# Changing an antibody Fv against a bacterial core-binding domain

The target is a bacterial core-binding (CB) domain-containing protein. All structures and outcomes here are computed predictions, and none comes from an experiment.

Target sequence: MLRRKHYSYRTEQAYIQWIKRYILFHNKRHPKEMGAPEIEAFLTHLAVEEHVAASTQNQALSALLFLLS

Starting design: VH: QVQLVQSGAEVKKPGASVKVSCRASGYTFTGNEVSWVRQAPGQGLEWMGWIIPDDGIIDYSQKLQGRVTMTTDTSTNTVYMELRTLQSDDTAVYYCAREGFQTPENPSDEHEEVWGQGTTVTVSS VL: DVVMTQSPLSLPVTLGQPASISCRSSQSVLFSNGNNYLNWFQQGPGQSPRRLIYKASTRASGVPDRFSGSGSGTDFTLKISRVEAEDVGVYYCMQDAHTPETFGGGTKVEIK

Modelled complex:
């Protein structure tokens, strides 16, 4: 339920998109059943298979670390 | 057996707000995604947003951003959808629906999807 | 937003005959994990919608095997091998690969 109130609308939208992609990547596993290994697998997929830039990978990591907090 | 029971029909004037409740009964409300979908008279389905009650993760449709709020009350297994600044084209039946996530208790092949009965909201002057 | 286009808009069918409904998305719904996040819903008169098919071709629990889904990427088809009286209603495709989730405009299936 809680969301950081001082994040910009654009930042919140980007984080939600990454979180949804992460959940979908793991075949709709519940976020509470997932943790560091699942985050690493997703980031590896982005880097190795989707060839996303490092800055994009860092944005994804930031969103997923927010999910874990 | 999981059921979703929505609050009763509402008649509102333009500019008002409406808050529709969606109460789960049964043991499996947690671990679910709850979506809200509306259907104007004689029209198709329009996604409004979803919420993961356990995590408080919420995604609203861009069309409704700024006018819609979804909240949960886990003590009563209830999700709420509030739509503010109502206009006549918000007249619709509003549905809540849940789909389970994959968990040890609910593998992907045994998803349960449950829809509420719908809540008619009429906006008229 | 991803636009989902269904055809036909209205489909009169004879009992016992096959029916086919097309859905096209404006963007690919083939997700990076190999899944097509494409769903088919059925809504009977005066009823809430129910999911028939998810991941393009997987039948939801309790859905008769006369319903089948096929397709990948942007083009999808729902088939009913032998239409029964209870199959009347409006059928919607829906994608949940992209935000926001979007529905097709619907196909009304009627017995003629």
């Amino acid at each position: 339920m809680l969301r950081r109130k001082h994040y910009s609308y654009r930042t919140e939208q980007a984080y939600i998109q990454w979180i949804k992609r992460y959940i979908l990547f793991h075949n709709k596993r519940h976020p509470k059943e997932m943790g560091a290994p699942e985050i690493e697998a997703f980031l590896t997929h982005l880097a190795v298979e989707e060839h996303v830039a490092a800055s994009t990978q860092n944005q994804a990591l930031s969103a997923l670390l927010f999910l874990l907090s | 057996q999981v059921q979703l029971v929505q609050s009763g029909a509402e008649v509102k004037k333009p500019g008002a707000s409406v808050k529709v409740s969606c109460r789960a009964s049964g043991y499996t409300f947690t671990g679910n995604e709850v979506s809200w979908v509306r259907q104007a008279p004689g029209q198709g389905l329009e996604w409004m947003g979803w919420i993961i009650p356990d995590d408080g993760i919420i995604d609203y449709s861009q069309k409704l951003q700024g006018r819609v709020t979804m909240t949960t009350d886990t003590s009563t297994n209830t999700v709420y959808m509030e739509l503010r600044t109502l206009q006549s084209d918000d007249t619709a039946v509003y549905y809540c629906a849940r789909e389970g996530f994959q968990t040890p208790e609910n593998p992907s092949d045994e998803h349960e999807e449950v829809w509420g009965q719908g809540t008619t909201v009429t906006v008229s002057s | 937003d991803v636009v989902m286009t269904q055809s036909p808009l209205s489909l009169p069918v004879t009992l016992g005959q096959p029916a086919s409904i097309s859905c096209r998305s404006s963007q690919s719904v083939l997700f990076s994990n190999g899944n097509n996040y494409l769903n088919w819903f059925q809504q009977g008169p005066g009823q809430s919608p129910r999911r028939l098919i998810y991941k393009a071709s997987t039948r939801a629990s309790g859905v008769p095997d006369r319903f089948s889904g096929s397709g990948s990427g942007t083009d999808f088809t729902l088939k009913i091998s032998r239409v029964e009286a209870e199959d009347v209603g409006v059928y919607y495709c829906m994608q949940d690969a992209h935000t926001p989730e979007t529905f097709g405009g619907g196909t009304k299936v009627e017995i003629k």

Numbering is sequential along each chain. The heavy loops cover the target's Lys28 to Lys32 stretch, where heavy Phe101 nestles against Ile23 and Pro31. Heavy Glu33 and Glu99 form salt bridges with target Lys28, and heavy Asp59 with Lys20. The first light loop lies across target Leu24 and Phe25. Each step is compared with the baseline, the best design so far.

## Heavy Asp55Ile

Problem: What does heavy Asp55Ile do?

Solution: It is predicted to boost binding and enters the baseline. In CDR-H2, aspartate rests against target Lys32, while isoleucine also reaches Pro31. A nonpolar side chain probably suits the proline ring and lysine's hydrocarbon stem.

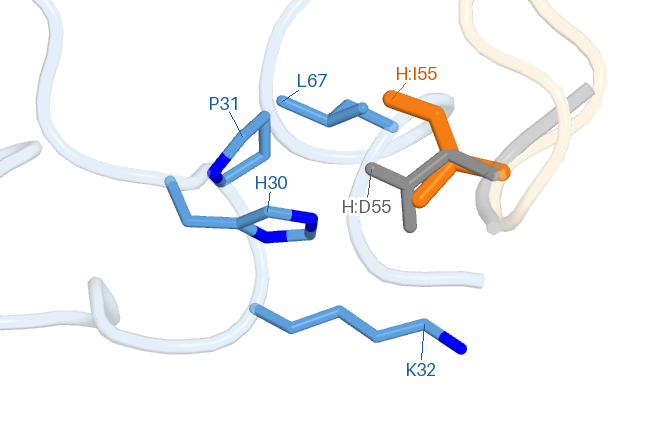
Heavy Asp55Ile, old side chain gray and new orange, with target His30, Pro31, Lys32 and Leu67 in blue. Here and below, any dashes link polar atoms that lie close in one sampled model; the discussion ignores those that don't recur across predictions.

## Heavy Asp59Trp + Phe101Asp

Problem: How does heavy Asp59Trp + Phe101Asp fare?

Solution: Predicted binding falls sharply, leaving no reliable pose. In the baseline, heavy Asp59 touches target Ile16, and heavy Phe101 lies against Ile23 and Lys28 to Pro31. Added bulk at the former or buried charge at the latter could be responsible.

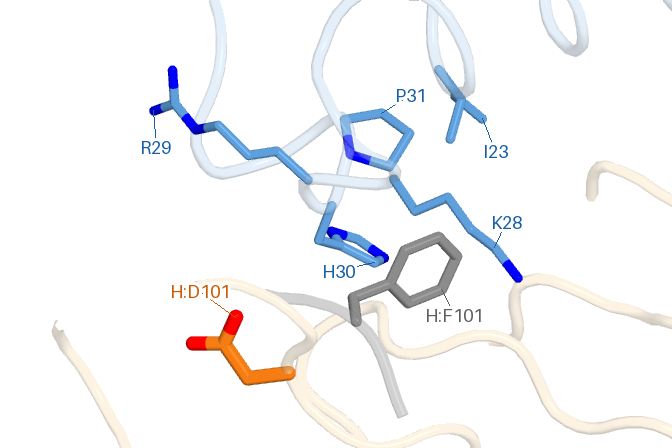
Heavy Phe101Asp with target Ile23 and Lys28 to Pro31.

## Light Tyr37Asn

Problem: Does light Tyr37Asn matter?

Solution: Predicted binding holds level, and the baseline stays. Tyrosine touches target Leu24 and hydrogen-bonds to its backbone, while asparagine makes no lasting contact. New bonds from heavy Asp59 to target Gln17 and light Asn33 to target Asn27 may offset losses here and elsewhere.

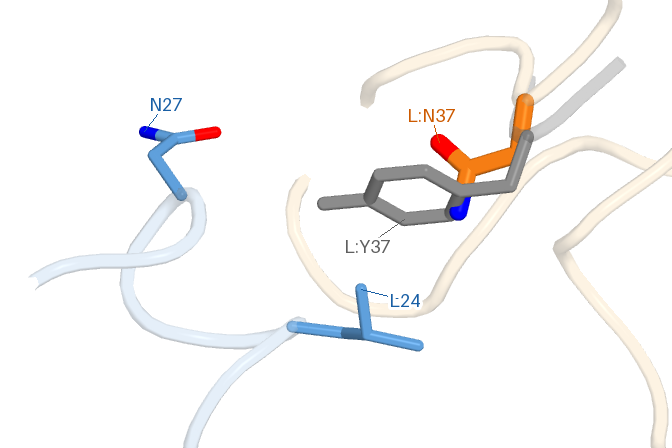
Light Tyr37Asn with target Leu24 and Asn27.

## Heavy Gly100Thr

Problem: What follows from heavy Gly100Thr?

Solution: It leaves predicted binding about the same and is not kept. Neither residue at this CDR-H3 position holds a contact with the target.

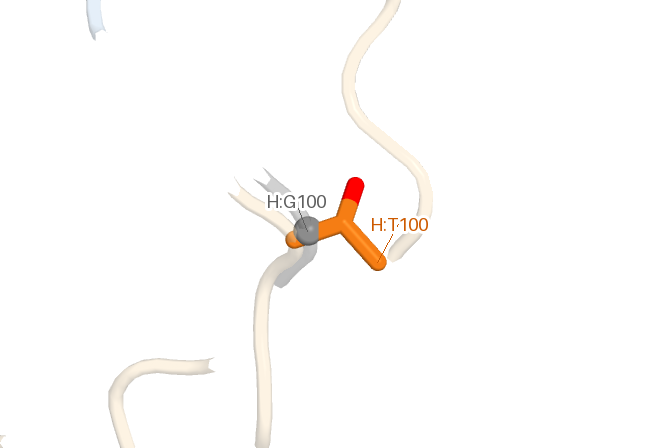
Heavy Gly100Thr, with no target residue close enough to draw.

## Heavy Phe101Asn + light Tyr37Asn

Problem: What about heavy Phe101Asn + light Tyr37Asn?

Solution: The pair is predicted to diminish binding greatly, and the pose becomes uncertain. Since the light change is tolerated alone, suspicion falls on heavy position 101. Small, polar asparagine probably cannot replace the ring between target Ile23 and Pro31.

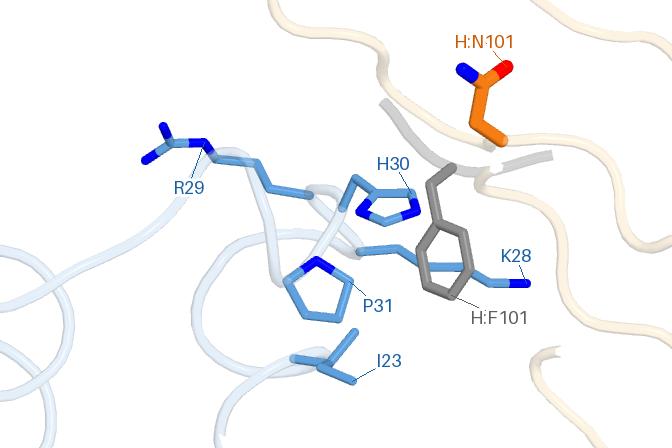
Heavy Phe101Asn, laid onto the earlier pose, with target Ile23 and Lys28 to Pro31.

## Light Ser32Thr

Problem: Does light Ser32Thr shift binding?

Solution: The prediction hardly moves, so serine stays. Threonine retains a hydroxyl and the hydrogen bond to target His45, and adds one to Glu50, without evident benefit.

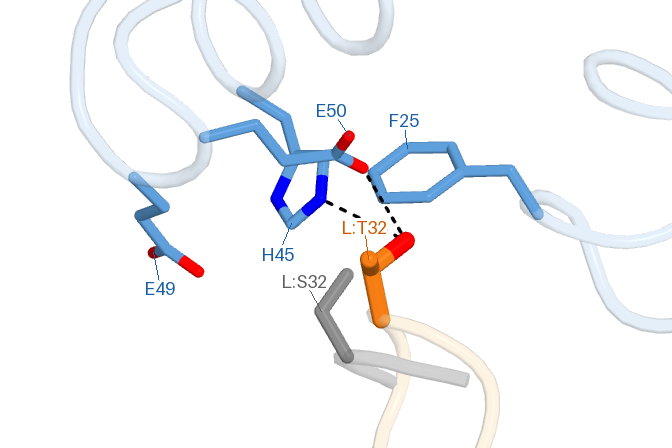
Light Ser32Thr with target Phe25, His45, Glu49 and Glu50.

## Light Asn33Arg

Problem: How does light Asn33Arg compare?

Solution: Predicted binding is similar, and the baseline stands. Asparagine hydrogen-bonds to the backbone of target Leu24 and Phe25. Arginine keeps only the Phe25 bond but also leans on that residue, perhaps an even trade.

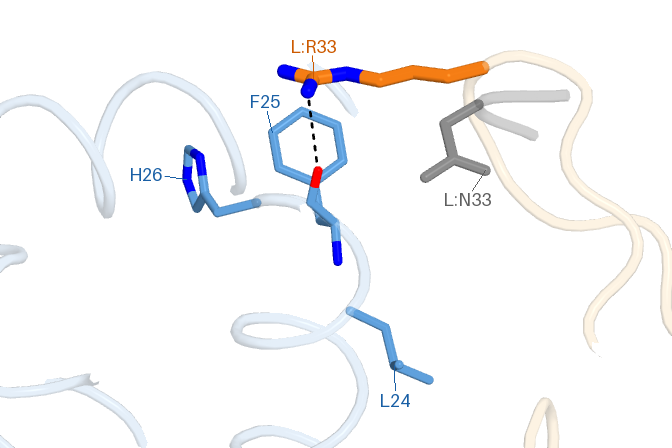
Light Asn33Arg with target Leu24, Phe25 and His26.

## Light Ala97Lys

Problem: What is the effect of light Ala97Lys?

Solution: It is predicted to diminish binding severely, with no dependable pose. This CDR-L3 alanine only grazes target Leu24. A long, charged lysine may lack room beside that nonpolar residue.

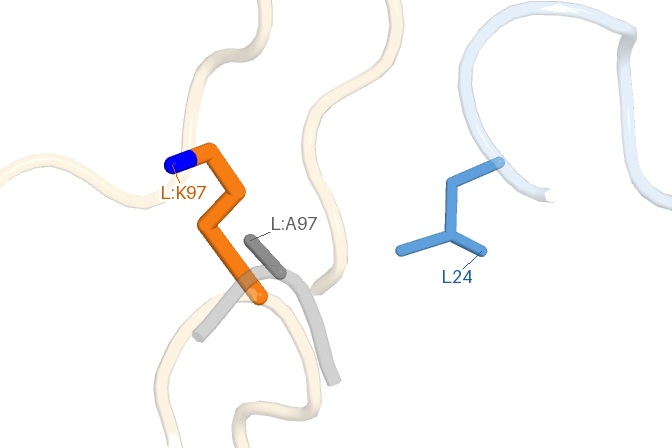
Light Ala97Lys, laid onto the earlier pose, with target Leu24.

## Heavy Gln102Thr + light Phe31Lys

Problem: Where does heavy Gln102Thr + light Phe31Lys lead?

Solution: Predicted binding drops steeply, and no convincing pose remains. Heavy Gln102 pairs its backbone with target Lys28 and His30, while light Phe31 covers target Leu24 and Phe25. Putting charge on that greasy patch is a plausible cause, though neither change is tested alone.

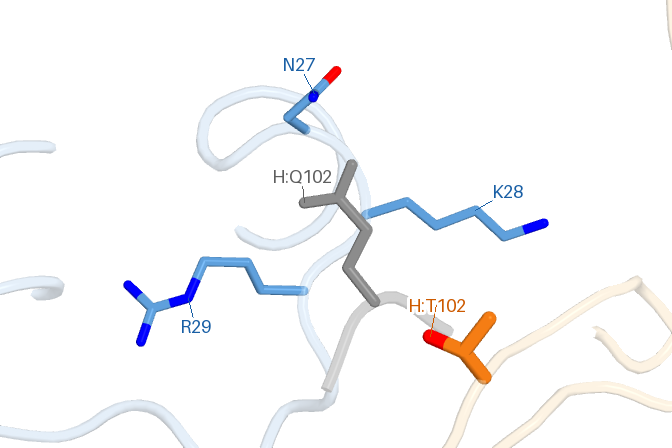
Heavy Gln102Thr, laid onto the earlier pose, with target Asn27, Lys28 and Arg29.

## Heavy Trp50Gln + light Thr99Ser

Problem: What comes of heavy Trp50Gln + light Thr99Ser?

Solution: Together they are predicted to boost binding, and both join the baseline. The tryptophan has no stable target contact by now, whereas glutamine accepts a hydrogen bond from target Lys20. Light Thr99 rests on target Gln17, which serine merely brushes. Heavy Ile55 also trades target Lys32 for Leu67. This step cannot apportion the credit.

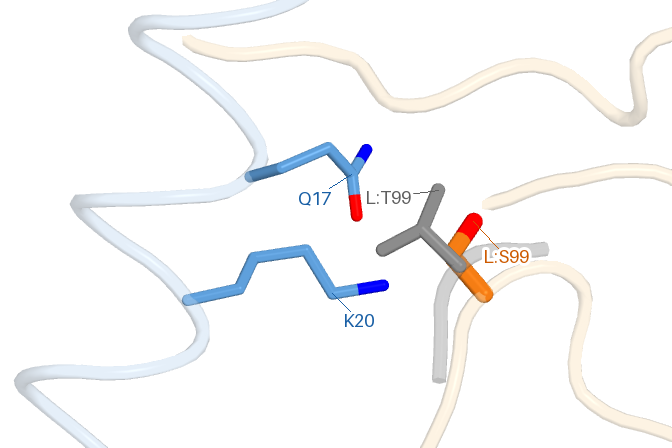
Light Thr99Ser with target Gln17 and Lys20.

## Heavy Gly56Asp + Glu99Ile

Problem: How does heavy Gly56Asp + Glu99Ile turn out?

Solution: A large loss of binding is predicted, so the pair is dropped. Heavy Gly56 skims target Met1, heavy Glu99 forms a salt bridge with target Lys28, and neither replacement holds a contact. Heavy Glu33 also loses Lys28, though light Asp96 picks it up, and heavy Gln50 and Asp54 lose hydrogen bonds. Either the missing charge or a loop strained without glycine could explain this.

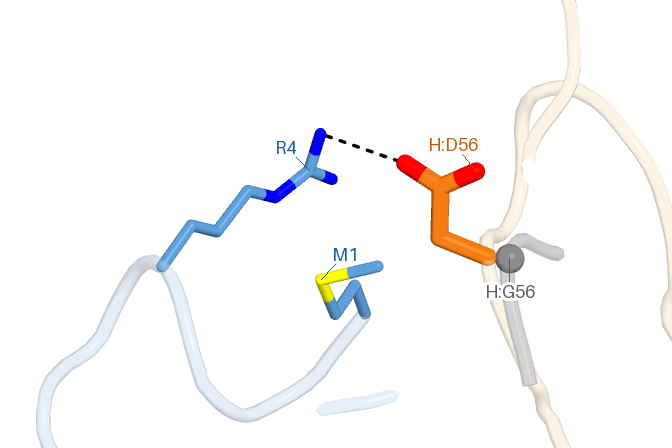
Heavy Gly56Asp with target Met1 and Arg4.

## Heavy Phe101Gly + light Ser32Val

Problem: What happens with heavy Phe101Gly + light Ser32Val?

Solution: The changes are predicted to diminish binding drastically, leaving the pose unresolved. Glycine removes the ring lying against target Ile23 and Pro31, and valine lacks the hydroxyl that bonds to target His45. Earlier steps suggest the ring matters more, but it is not isolated here.

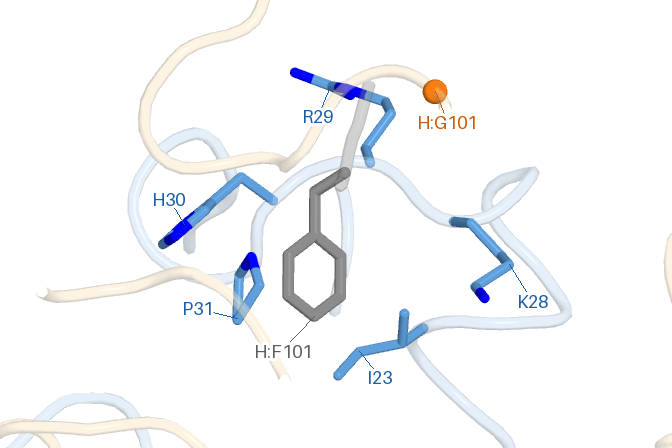
Heavy Phe101Gly, laid onto the earlier pose, with target Ile23 and Lys28 to Pro31.

## Heavy Glu33Leu + Gln102Leu

Problem: What does heavy Glu33Leu + Gln102Leu bring?

Solution: A boost in binding is predicted, and both changes are carried forward. Heavy Leu33 gives up the salt bridge to target Lys28 and makes no lasting contact. Heavy Leu102 loses glutamine's hydrogen bond to target Asn27 but keeps the backbone pairing and lies along Asn27, Lys28 and Arg29. Heavy Ile58 gains a backbone bond to target Met1. Leucine may suit the lysine and arginine stems, although the two changes cannot be separated.

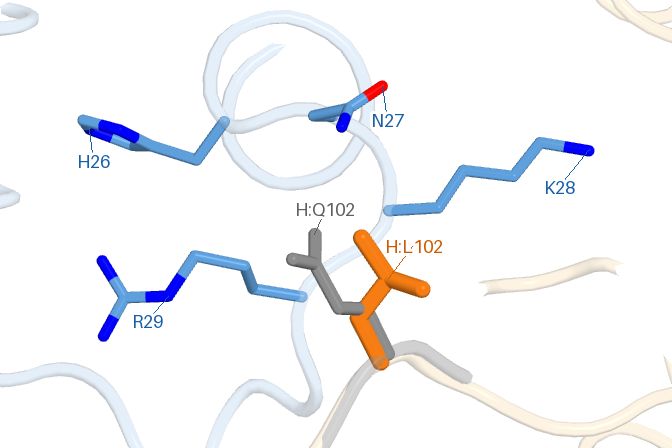
Heavy Gln102Leu with target His26 to Arg29.

## Heavy Gln50Trp

Problem: What does the reversion heavy Gln50Trp show?

Solution: It is predicted to diminish binding, so glutamine stays. Tryptophan touches target Lys20 without the hydrogen bond, and contacts with target Met1, His30 and Leu67 are lost nearby. This single change suggests that a slimmer, polar partner suits Lys20.

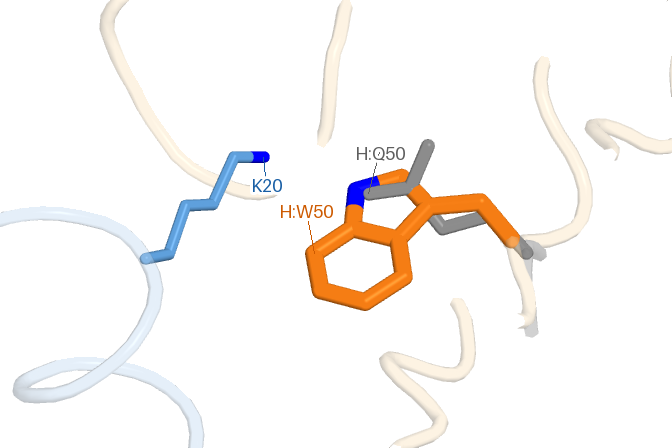
Heavy Gln50Trp with target Lys20.

## Heavy Gly100Gln

Problem: Does heavy Gly100Gln make a difference?

Solution: Predicted binding is essentially unchanged, and glycine remains. Neither residue engages the target. New contacts elsewhere, with target Ile16 and Tyr9, bring no clear gain.

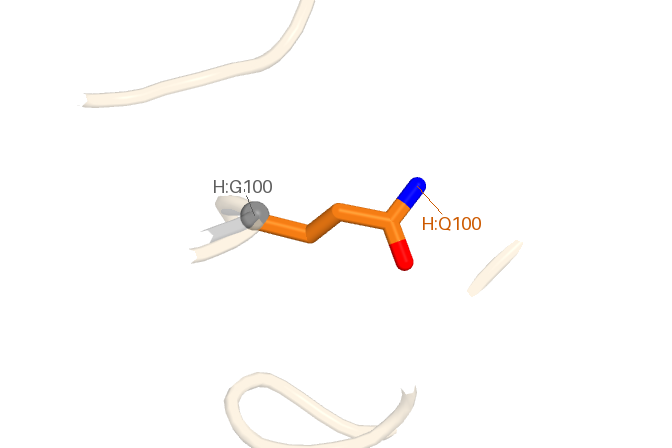
Heavy Gly100Gln, with no target residue near enough to show.

## Heavy Leu102Tyr + light Ser32Tyr

Problem: How does heavy Leu102Tyr + light Ser32Tyr perform?

Solution: The pair is predicted to bind about as well and is not adopted. Of leucine's contacts, heavy Tyr102 retains only the backbone bond to target Lys28. Light Tyr32 exchanges the hydrogen bond to target His45 for a broader surface against His45, Glu49 and Glu50. Gains and losses may cancel.

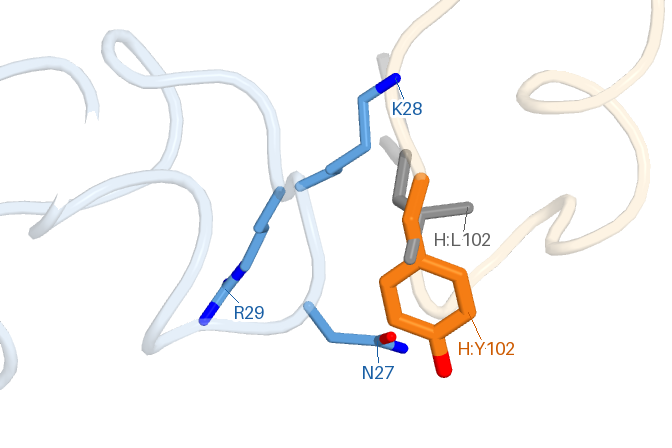
Heavy Leu102Tyr with target Asn27, Lys28 and Arg29.

## The final design

The best design carries heavy Glu33Leu + Trp50Gln + Asp55Ile + Gln102Leu + light Thr99Ser. It is predicted to bind far better than the start, with a confidently modelled interface.

Final sequence: VH: QVQLVQSGAEVKKPGASVKVSCRASGYTFTGNLVSWVRQAPGQGLEWMGQIIPDIGIIDYSQKLQGRVTMTTDTSTNTVYMELRTLQSDDTAVYYCAREGFLTPENPSDEHEEVWGQGTTVTVSS VL: DVVMTQSPLSLPVTLGQPASISCRSSQSVLFSNGNNYLNWFQQGPGQSPRRLIYKASTRASGVPDRFSGSGSGTDFTLKISRVEAEDVGVYYCMQDAHSPETFGGGTKVEIK

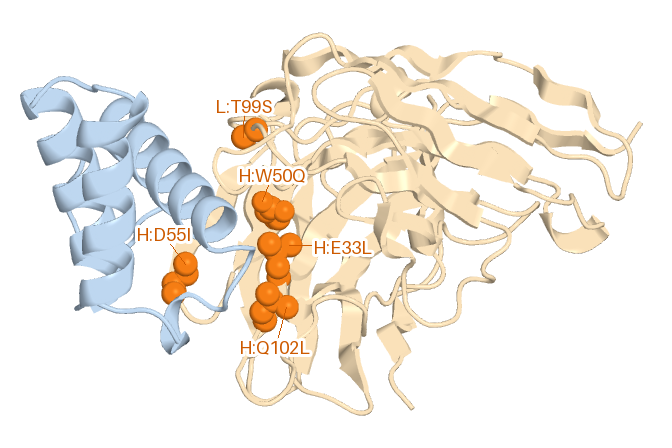
The final complex, target pale blue and binder pale orange, with side chains that differ from the start as orange spheres.

## What this target wants

The predictions favor nonpolar side chains around the target's Asn27 to Lys32 loop: phenylalanine at heavy 101, isoleucine at heavy 55 and, less certainly, leucine at heavy 102, whose backbone pairs with the loop. Light Phe31 covers the nonpolar patch at target Leu24 and Phe25.

The target's lysines appear to want polar partners. Heavy Gln50 and Asp59 meet Lys20, while heavy Glu99 and light Asp96 meet Lys28. Heavy 100 and light 32, 33 and 37 tolerate some substitution without predicted gain.

The predictions argue against lysine at light 97, tryptophan at heavy 50, and small or polar residues at heavy 101. Replacing light Phe31 or heavy Gly56, Asp59 or Glu99 also looks risky, though that evidence comes only from paired changes.